Substitutions in an antibody Fv against a DUF4174 protein

The target was a DUF4174 domain-containing protein, or possibly one domain of it, from the Bacteroidota/Chlorobiota group. Its site combined helices and loops with a little strand. All structures and binding effects described here were inferred by computation, not observed.

Target sequence: MKTLLLLFITIFAITMNAHSQDLSSHQWEDRLILILTDDTSSNIYQKQIEELHSDQEGLEDRKLVIYTILPNQIKRNDIENSGWIQSGNLYSKYKKSEGSFEILLIGLDGGVKLRQSKFLSNEDLFGRIDQMPMRRNELRNRGDGT

Starting antibody: VH: QVQLQQSGPGLVKPSGTLSLTCAVSGASINSKFFYSWVRQSPGRGLEWIGGITLHGYTYYSPSLKSRVTMSVDQPKNQFSLHLTSVTAADTAVYYCARFRIGEGYWGQGTLVTVSS VL: DIQLTQSPSSLSVSVGDRVTITCRASQAIDILLAWYQQKPGKAPKLLLYAVDTLQSGVPSRFSGSGSGTDFTLTISSLQPEDFATYYCQHNSYVIFFGGGTKVEIK

In silico complex, binder last:
Amino acid sequence: MKTLLLLFITIFAITMNAHSQDLSSHQWEDRLILILTDDTSSNIYQKQIEELHSDQEGLEDRKLVIYTILPNQIKRNDIENSGWIQSGNLYSKYKKSEGSFEILLIGLDGGVKLRQSKFLSNEDLFGRIDQMPMRRNELRNRGDGT
Amino acid sequence: QVQLQQSGPGLVKPSGTLSLTCAVSGASINSKFFYSWVRQSPGRGLEWIGGITLHGYTYYSPSLKSRVTMSVDQPKNQFSLHLTSVTAADTAVYYCARFRIGEGYWGQGTLVTVSS
Amino acid sequence: DIQLTQSPSSLSVSVGDRVTITCRASQAIDILLAWYQQKPGKAPKLLLYAVDTLQSGVPSRFSGSGSGTDFTLTISSLQPEDFATYYCQHNSYVIFFGGGTKVEIK
């Protein structure tokens, strides 16, 4: 009984831990910022988070969801007090540079629209998004664009 | 289990309009998927025609966009393809499909022949 | 627009052979690269997505690799049910397919 219960608890814990964040659920609904790093204490990471959070309305208007992805963990950074969960292979799948910092913009279609190893300003981020065909459709449907 | 069932005429006259409908069963048409049409003719392989999301993001193949329209009928849980001004070059097997990352469900295919 | 060029266009192989099919993109593709299998008279079936992730129910003899513009589908030991045509796909808001690779019995 105790050994079988421990096995069931271990199986549930492994299943829950193996149920890493599924980024595919955002497809066609949200744009993503993926910050891939192994050092969240770094100056570039801290400045990047501060920059993104400095214009909450700009993020929300563009349907941006922000994730920080460590080699083994992922958390959502557009929501305060979100916890870390298992990242599975997301870090190795998305990280391409050898440096400790990389930032990606994922479009509504799930495609990587921007990839860089340097700081990304909101001006550059929003300017990139505002030129994308699906963004122009959003603006047209609201009457914000032409 | 999700299934895509196609319907529509298999013969269309030149200069006419090709019209096909895809009925979705086992799930509702929703905002998480890209509902597409793909065709396949001998020697050309698979050719994507266009896709539509429930939120109104509609995109068409550049080579076909002047002749193609697509629509969703949520009450009937269906999506449709219309291709105008058809020629013999439009003879193909037409598939409807529901796409997202890690998923591709296809209809059974419909041979549409453009002939007098 | 992205053009996907598959090679070879056909293969004549035997059961048990290792099969390698390549897909080359005209522009760098990051992650939205999938592989489909199609048998005569049937709709295509998804094998792999996100370059190297196996679809549920697909045998482990299938594997994917690649980055940038060059991608590969590998069948480690061909089985009788693997004789089919294989297509690579870039799945964005505009979808592109490769020209296909027919794998047929020698």
């Amino acid at each position: 009984m105790k050994t079988l219960l421990l096995l069931f608890i271990t199986i549930f814990a492994i299943t829950m831990n193996a149920h890493s964040q599924d980024l595919s659920s955002h497809q066609w609904e949200d744009r993503l910022i993926l910050i891939l790093t192994d050092d969240t204490s770094s100056n570039i990471y801290q400045k990047q988070i501060e920059e993104l959070h400095s214009d909450q309305e700009g993020l929300e208007d563009r349907k941006l969801v922000i994730y920080t992805i460590l080699p083994n963990q992922i958390k959502r950074n557009d929501i305060e007090n979100s916890g870390w969960i298992q990242s599975g292979n997301l870090y190795s799948k998305y990280k391409k540079s050898e440096g400790s910092f990389e930032i990606l913009l994922i479009g509504l279609d799930g495609g990587v629209k921007l990839r860089q190893s340097k700081f990304l300003s909101n001006e550059d981020l929003f300017g990139r998004i505002d030129q994308m065909p699906m963004r122009r459709n959003e603006l047209r449907n609201r009457g914000d664009g032409t | 289990q999700v299934q895509l069932q196609q319907s529509g005429p298999g013969l269309v006259k030149p200069s006419g309009t090709l019209s096909l409908t895809c009925a979705v069963s086992g799930a509702s048409i929703n905002s998480k998927f890209f509902y597409s049409w793909v065709r396949q003719s001998p020697g050309r392989g698979l050719e994507w025609i266009g896709g539509i999301t429930l939120h109104g993001y509609t995109y068409y193949s550049p080579s076909l966009k002047s002749r193609v329209t697509m629509s969703v009928d949520q009450p009937k849980n269906q999506f449709s393809l219309h291709l105008t001004s058809v020629t013999a070059a439009d003879t193909a097997v037409y598939y409807c499909a529901r796409f997202r990352i890690g998923e591709g469900y296809w209809g059974q295919g419909t041979l549409v022949t453009v002939s007098s | 627009d992205i053009q996907l060029t598959q090679s070879p266009s056909s293969l004549s192989v035997s059961v048990g052979d290792r099969v390698t099919i390549t897909c080359r993109a005209s522009q760098a593709i990051d992650i939205l690269l999938a592989w489909y299998q199609q048998k005569p008279g049937k709709a295509p079936k998804l094998l792999l997505y996100a370059v190297d992730t196996l679809q549920s129910g697909v045998p482990s003899r299938f594997s994917g690799s690649g980055s940038g513009t060059d991608f590969t589908l590998t069948i480690s030991s061909l089985q009788p049910e693997d004789f089919a045509t294989y297509y690579c796909q870039h799945n964005s808001y505009v979808i592109f397919f490769g020209g296909g690779t027919k794998v047929e019995i020698k």

The site included target residues S24 to E29, N89 to K96, D109 to R115 and P133 to N141. Numbering runs sequentially along each chain rather than following an antibody scheme. Antibody residues are marked heavy-chain or light-chain, and each step was compared with the parent, the best design up to that point.

In step 1, the heavy-chain I101→P variant was predicted to bind far less avidly than the parent. The isoleucine, in CDR-H3, had rested against target S24 and Q27 and formed a backbone hydrogen bond to Q27. With proline, no reliable complex emerged. Proline lacks an amide hydrogen and restricts the backbone, so it may have disrupted that bond or the shape of the loop.

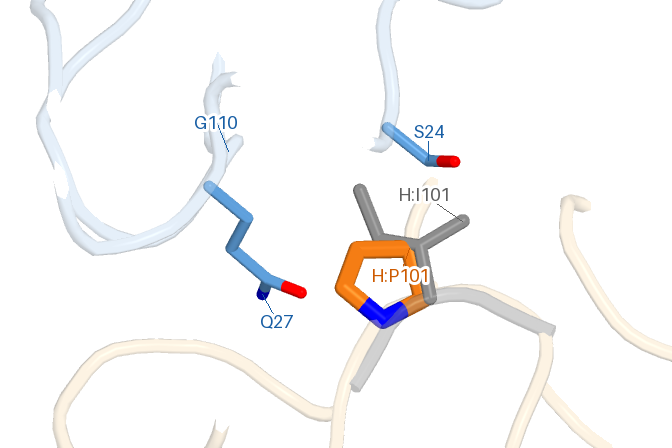
Heavy-chain I101→P laid onto the parent's pose near target S24, Q27 and G110, with the old side chain gray, the new one orange and target residues blue. The close-ups each come from a single predicted structure, whose polar contacts are dashed; the text counts only contacts that most of the models share.

In step 2, light-chain T53→D seemed to favor complex formation in the model. This CDR-L2 threonine had hydrogen-bonded to target K93, and aspartate formed a salt bridge instead. A negative charge probably complemented the lysine better than a neutral hydroxyl did. The variant became the parent.

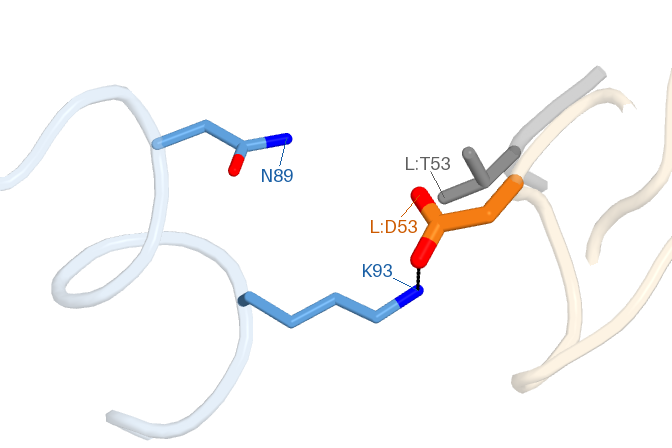
Light-chain T53→D with target N89 and K93.

In step 3, heavy-chain R100→Y gave an interface predicted to bind far worse. The CDR-H3 arginine had only grazed target S24, S25, Q27 and W28, yet the variant could not be placed on the target with confidence. Such light contacts did not explain the loss; a rigid ring may have been hard for the loop to accommodate.

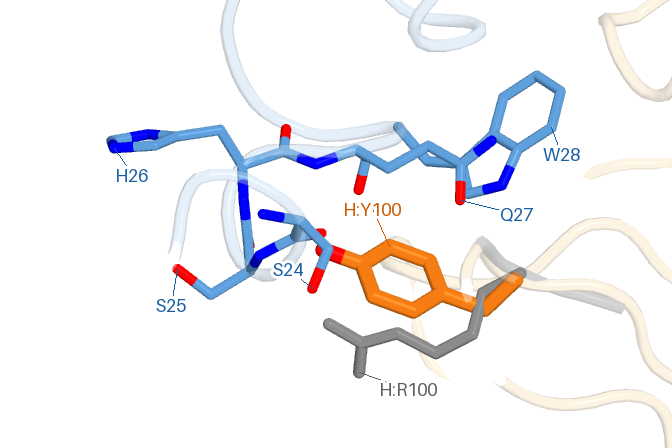
Heavy-chain R100→Y laid onto the parent's pose beside target S24 through W28.

In step 4, the heavy-chain I101→Y variant was expected to bind less avidly than the parent. Tyrosine preserved the CDR-H3 contacts with target S24 and Q27, including the backbone hydrogen bond. Elsewhere, heavy-chain K32 gained a backbone hydrogen bond to target E29, while light-chain Y93 lost its packing against target M134. The larger side chain may have shifted the fit of the whole Fv.

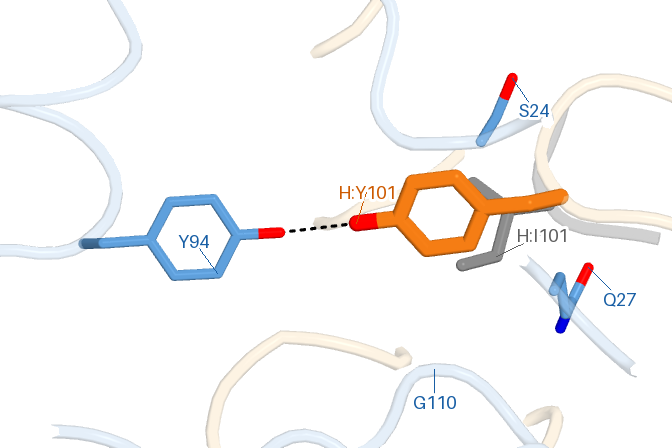
Heavy-chain I101→Y with target S24, Q27, Y94 and G110.

In step 5, heavy-chain F33→M left predicted complex formation essentially unaffected. Both side chains at this CDR-H1 position merely brushed target W28, so exchanging one hydrophobic group for another probably mattered little. The parent was retained.

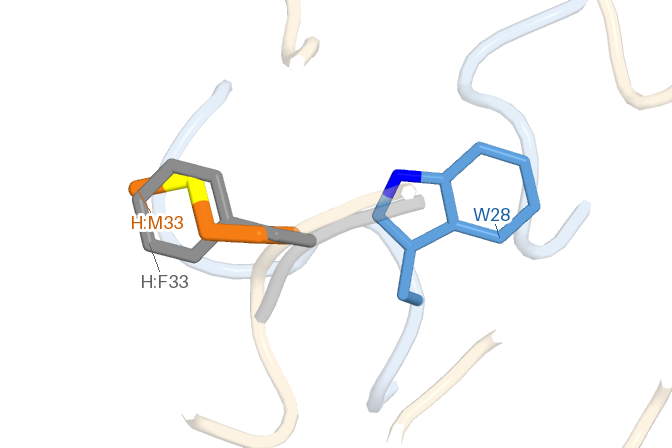
Heavy-chain F33→M with target W28.

In step 6, the modelled interface of light-chain D52→N bound about as well as before. The salt bridge from this CDR-L2 position to target K93 became a hydrogen bond. Asparagine has nearly the shape of aspartate, and neighboring light-chain D53 still offered a negative charge, which may explain the tolerance. The substitution was not carried forward.

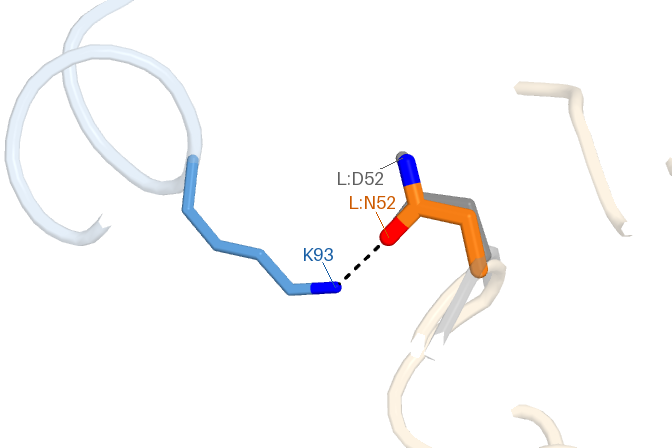
Light-chain D52→N with target K93.

In step 7, the light-chain Y93→D variant was predicted to bind less avidly than the parent. The CDR-L3 tyrosine had packed against target W28, D109, P133 and M134. Aspartate made a backbone hydrogen bond to D109 but gave up that packing and brought like charges together. Hydrogen bonds from heavy-chain Y59 to target N137 and from light-chain S92 to target D109 also disappeared.

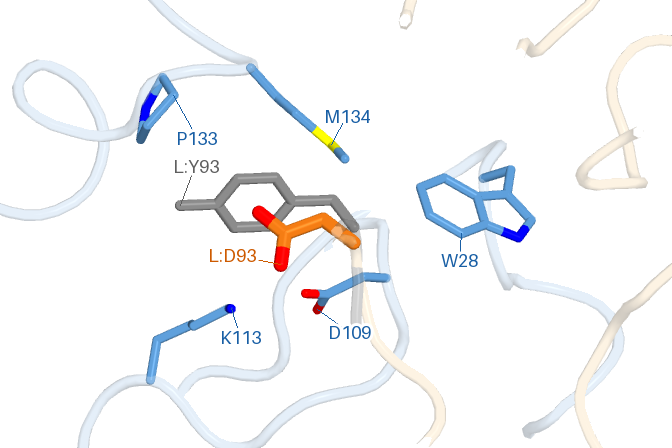
Light-chain Y93→D with target W28, D109, K113, P133 and M134.

In step 8, light-chain Y93→R appeared to disfavor the computed complex. Arginine packed against target D109 and formed a salt bridge with it, but lay near positively charged K113 and no longer covered W28, P133 or M134. New hydrogen bonds formed elsewhere, while others of the parent's contacts, including the bond from heavy-chain Y59 to target N137, were lost. Since either charge fared worse here, the ring's nonpolar packing was probably what mattered.

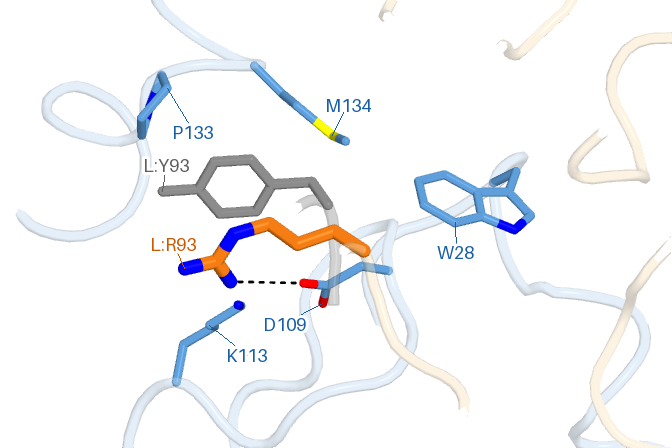
Light-chain Y93→R with target W28, D109, K113, P133 and M134.

In step 9, light-chain D30→Y produced an interface expected to bind much worse. The CDR-L1 aspartate had formed salt bridges with target K96 and R115 while lying against V112. Tyrosine kept only the V112 contact, suggesting that this basic patch needed a countercharge more than added surface.

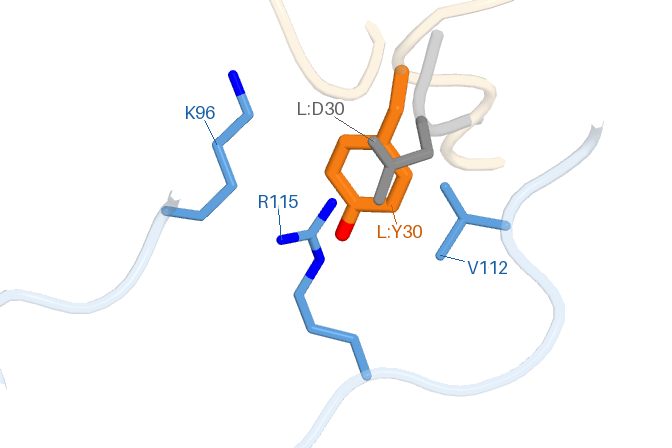
Light-chain D30→Y with target K96, V112 and R115.

In step 10, the light-chain L32→M variant was predicted to bind about as well as the parent. The CDR-L1 leucine had lain across target G110 and G111, where the absence of side chains leaves the backbone accessible. Methionine packed against G110 alone, but its flexible chain apparently fitted adequately. Leucine was kept.

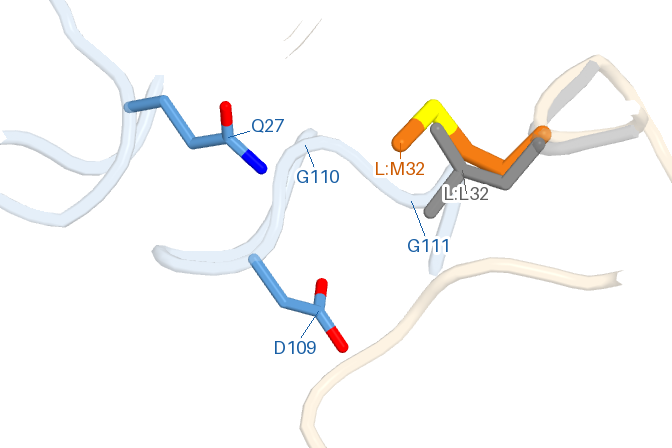
Light-chain L32→M with target Q27, D109, G110 and G111.

In step 11, light-chain L32→I strongly disfavored complex formation in the model. Like methionine, isoleucine retained target G110 and lost G111, so the contacts did not account for the difference. Isoleucine branches at the beta carbon, unlike leucine or methionine, and bulk so near the backbone may have crowded the loop.

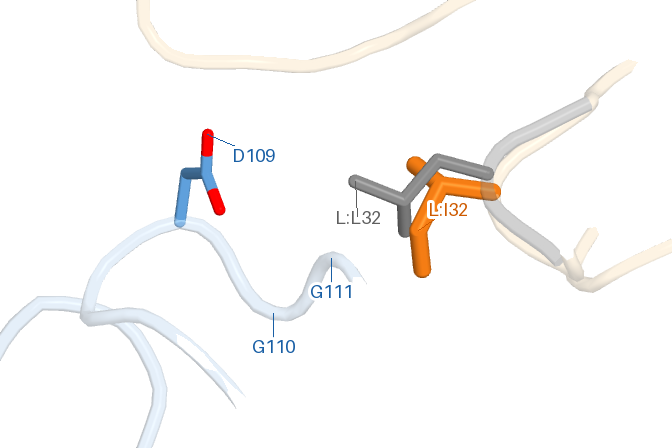
Light-chain L32→I with target D109, G110 and G111.

In step 12, the light-chain L32→P interface was predicted to bind far worse. Where leucine had covered target G110 and G111, proline yielded no dependable binding arrangement. Its ring may have distorted CDR-L1, consistent with a position that needed reach without crowding at the backbone.

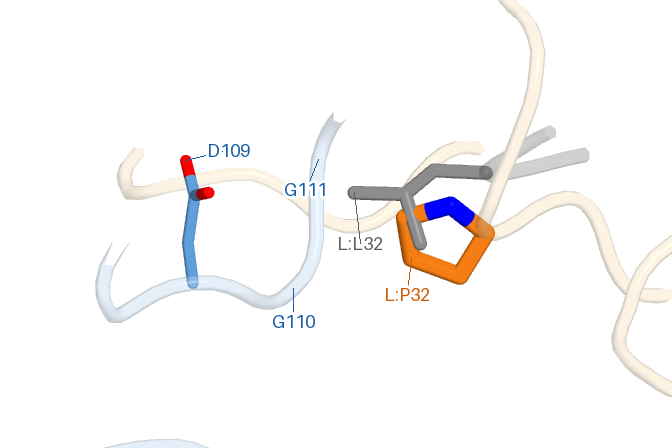
Light-chain L32→P laid onto the parent's pose near target D109, G110 and G111.

In step 13, the heavy-chain Y57→N variant was expected to bind less avidly than the parent. The CDR-H2 tyrosine had spread over target N137, E138 and N141. Asparagine offered only a hydrogen bond to N141, which apparently did not make up for the lost packing.

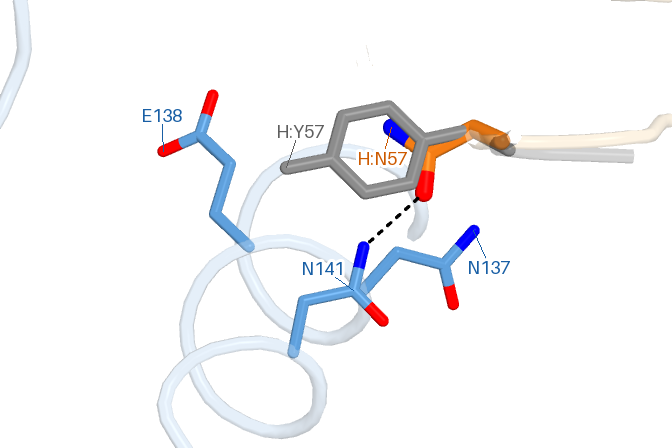
Heavy-chain Y57→N with target N137, E138 and N141.

In step 14, heavy-chain Y57→L made little difference to predicted complex formation. Leucine packed against target N137, though no longer against E138 or N141. Set beside the asparagine result, this suggested that nonpolar contact with N137 was the useful feature and that a ring was optional. The parent kept its tyrosine.

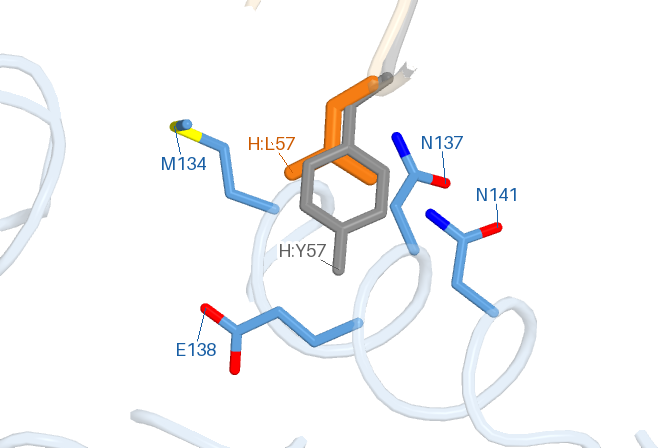
Heavy-chain Y57→L with target M134, N137, E138 and N141.

In step 15, light-chain D52→Q gave a modelled interface that bound worse. The salt bridge to target K93 vanished with no lasting contact in its place, as did the backbone hydrogen bond from light-chain A50 to the same lysine. Because asparagine had been tolerated, glutamine's extra methylene was a likelier cause than the missing charge.

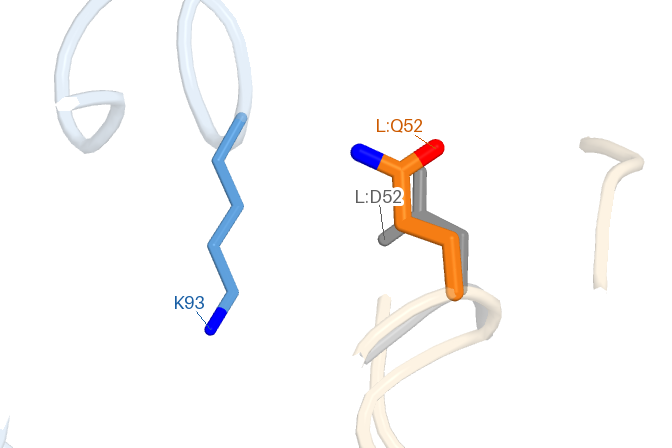
Light-chain D52→Q with target K93.

In step 16, the heavy-chain T53→L variant was predicted to bind more avidly than the parent. The CDR-H2 threonine had made only marginal contact with target W28, whereas leucine packed against it. Light-chain S92 also gained packing against target D109, and heavy-chain Y57 lost it against target E138. The longer hydrophobic side chain probably covered the indole ring better, and the substitution was kept.

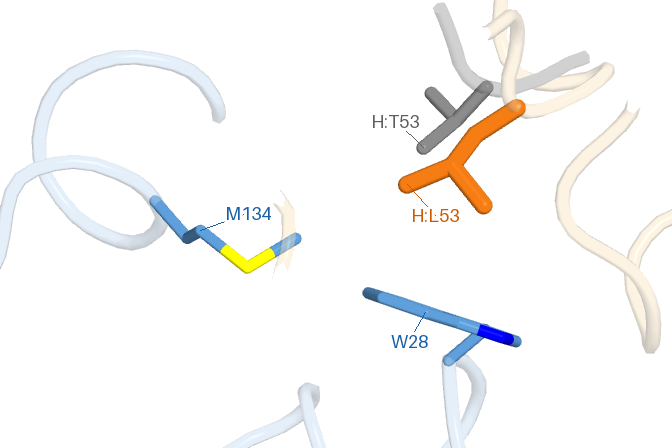
Heavy-chain T53→L with target W28 and M134.

The best design overall therefore carried light-chain T53→D + heavy-chain T53→L. It was predicted to bind far better than the starting antibody, and its interface was modelled with confidence.

Final antibody: VH: QVQLQQSGPGLVKPSGTLSLTCAVSGASINSKFFYSWVRQSPGRGLEWIGGILLHGYTYYSPSLKSRVTMSVDQPKNQFSLHLTSVTAADTAVYYCARFRIGEGYWGQGTLVTVSS VL: DIQLTQSPSSLSVSVGDRVTITCRASQAIDILLAWYQQKPGKAPKLLLYAVDDLQSGVPSRFSGSGSGTDFTLTISSLQPEDFATYYCQHNSYVIFFGGGTKVEIK

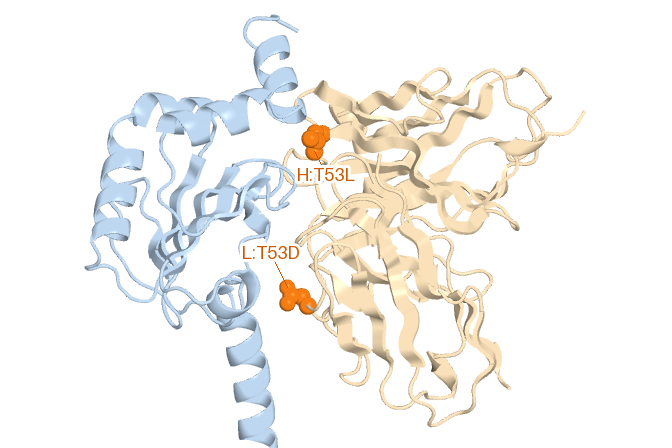
The whole final complex, with the target pale blue, the antibody pale orange and side chains that differ from the start as orange spheres.

Taken together, the predictions favored acidic side chains opposite the target's basic residues: light-chain D30 near R115 and K96, although only its R115 salt bridge remained in the final model, and light-chain D53 at K93. Light-chain position 52 accepted a short polar partner for K93, either aspartate or asparagine. Around target W28 they favored hydrophobic cover from heavy-chain L53 and from light-chain Y93, whose ring also reached P133 and M134. Heavy-chain F34 and Y59 contacted this region too, but were never varied.

The predictions also favored leucine or methionine at light-chain 32 over the target's glycine loop, tyrosine or leucine at heavy-chain 57 against target N137, and keeping heavy-chain R100 and I101 beside target Q27. They argued against proline at heavy-chain 101 or light-chain 32, tyrosine at heavy-chain 100 or 101 or light-chain 30, beta branching at light-chain 32, glutamine at light-chain 52, asparagine at heavy-chain 57, and either charge at light-chain 93.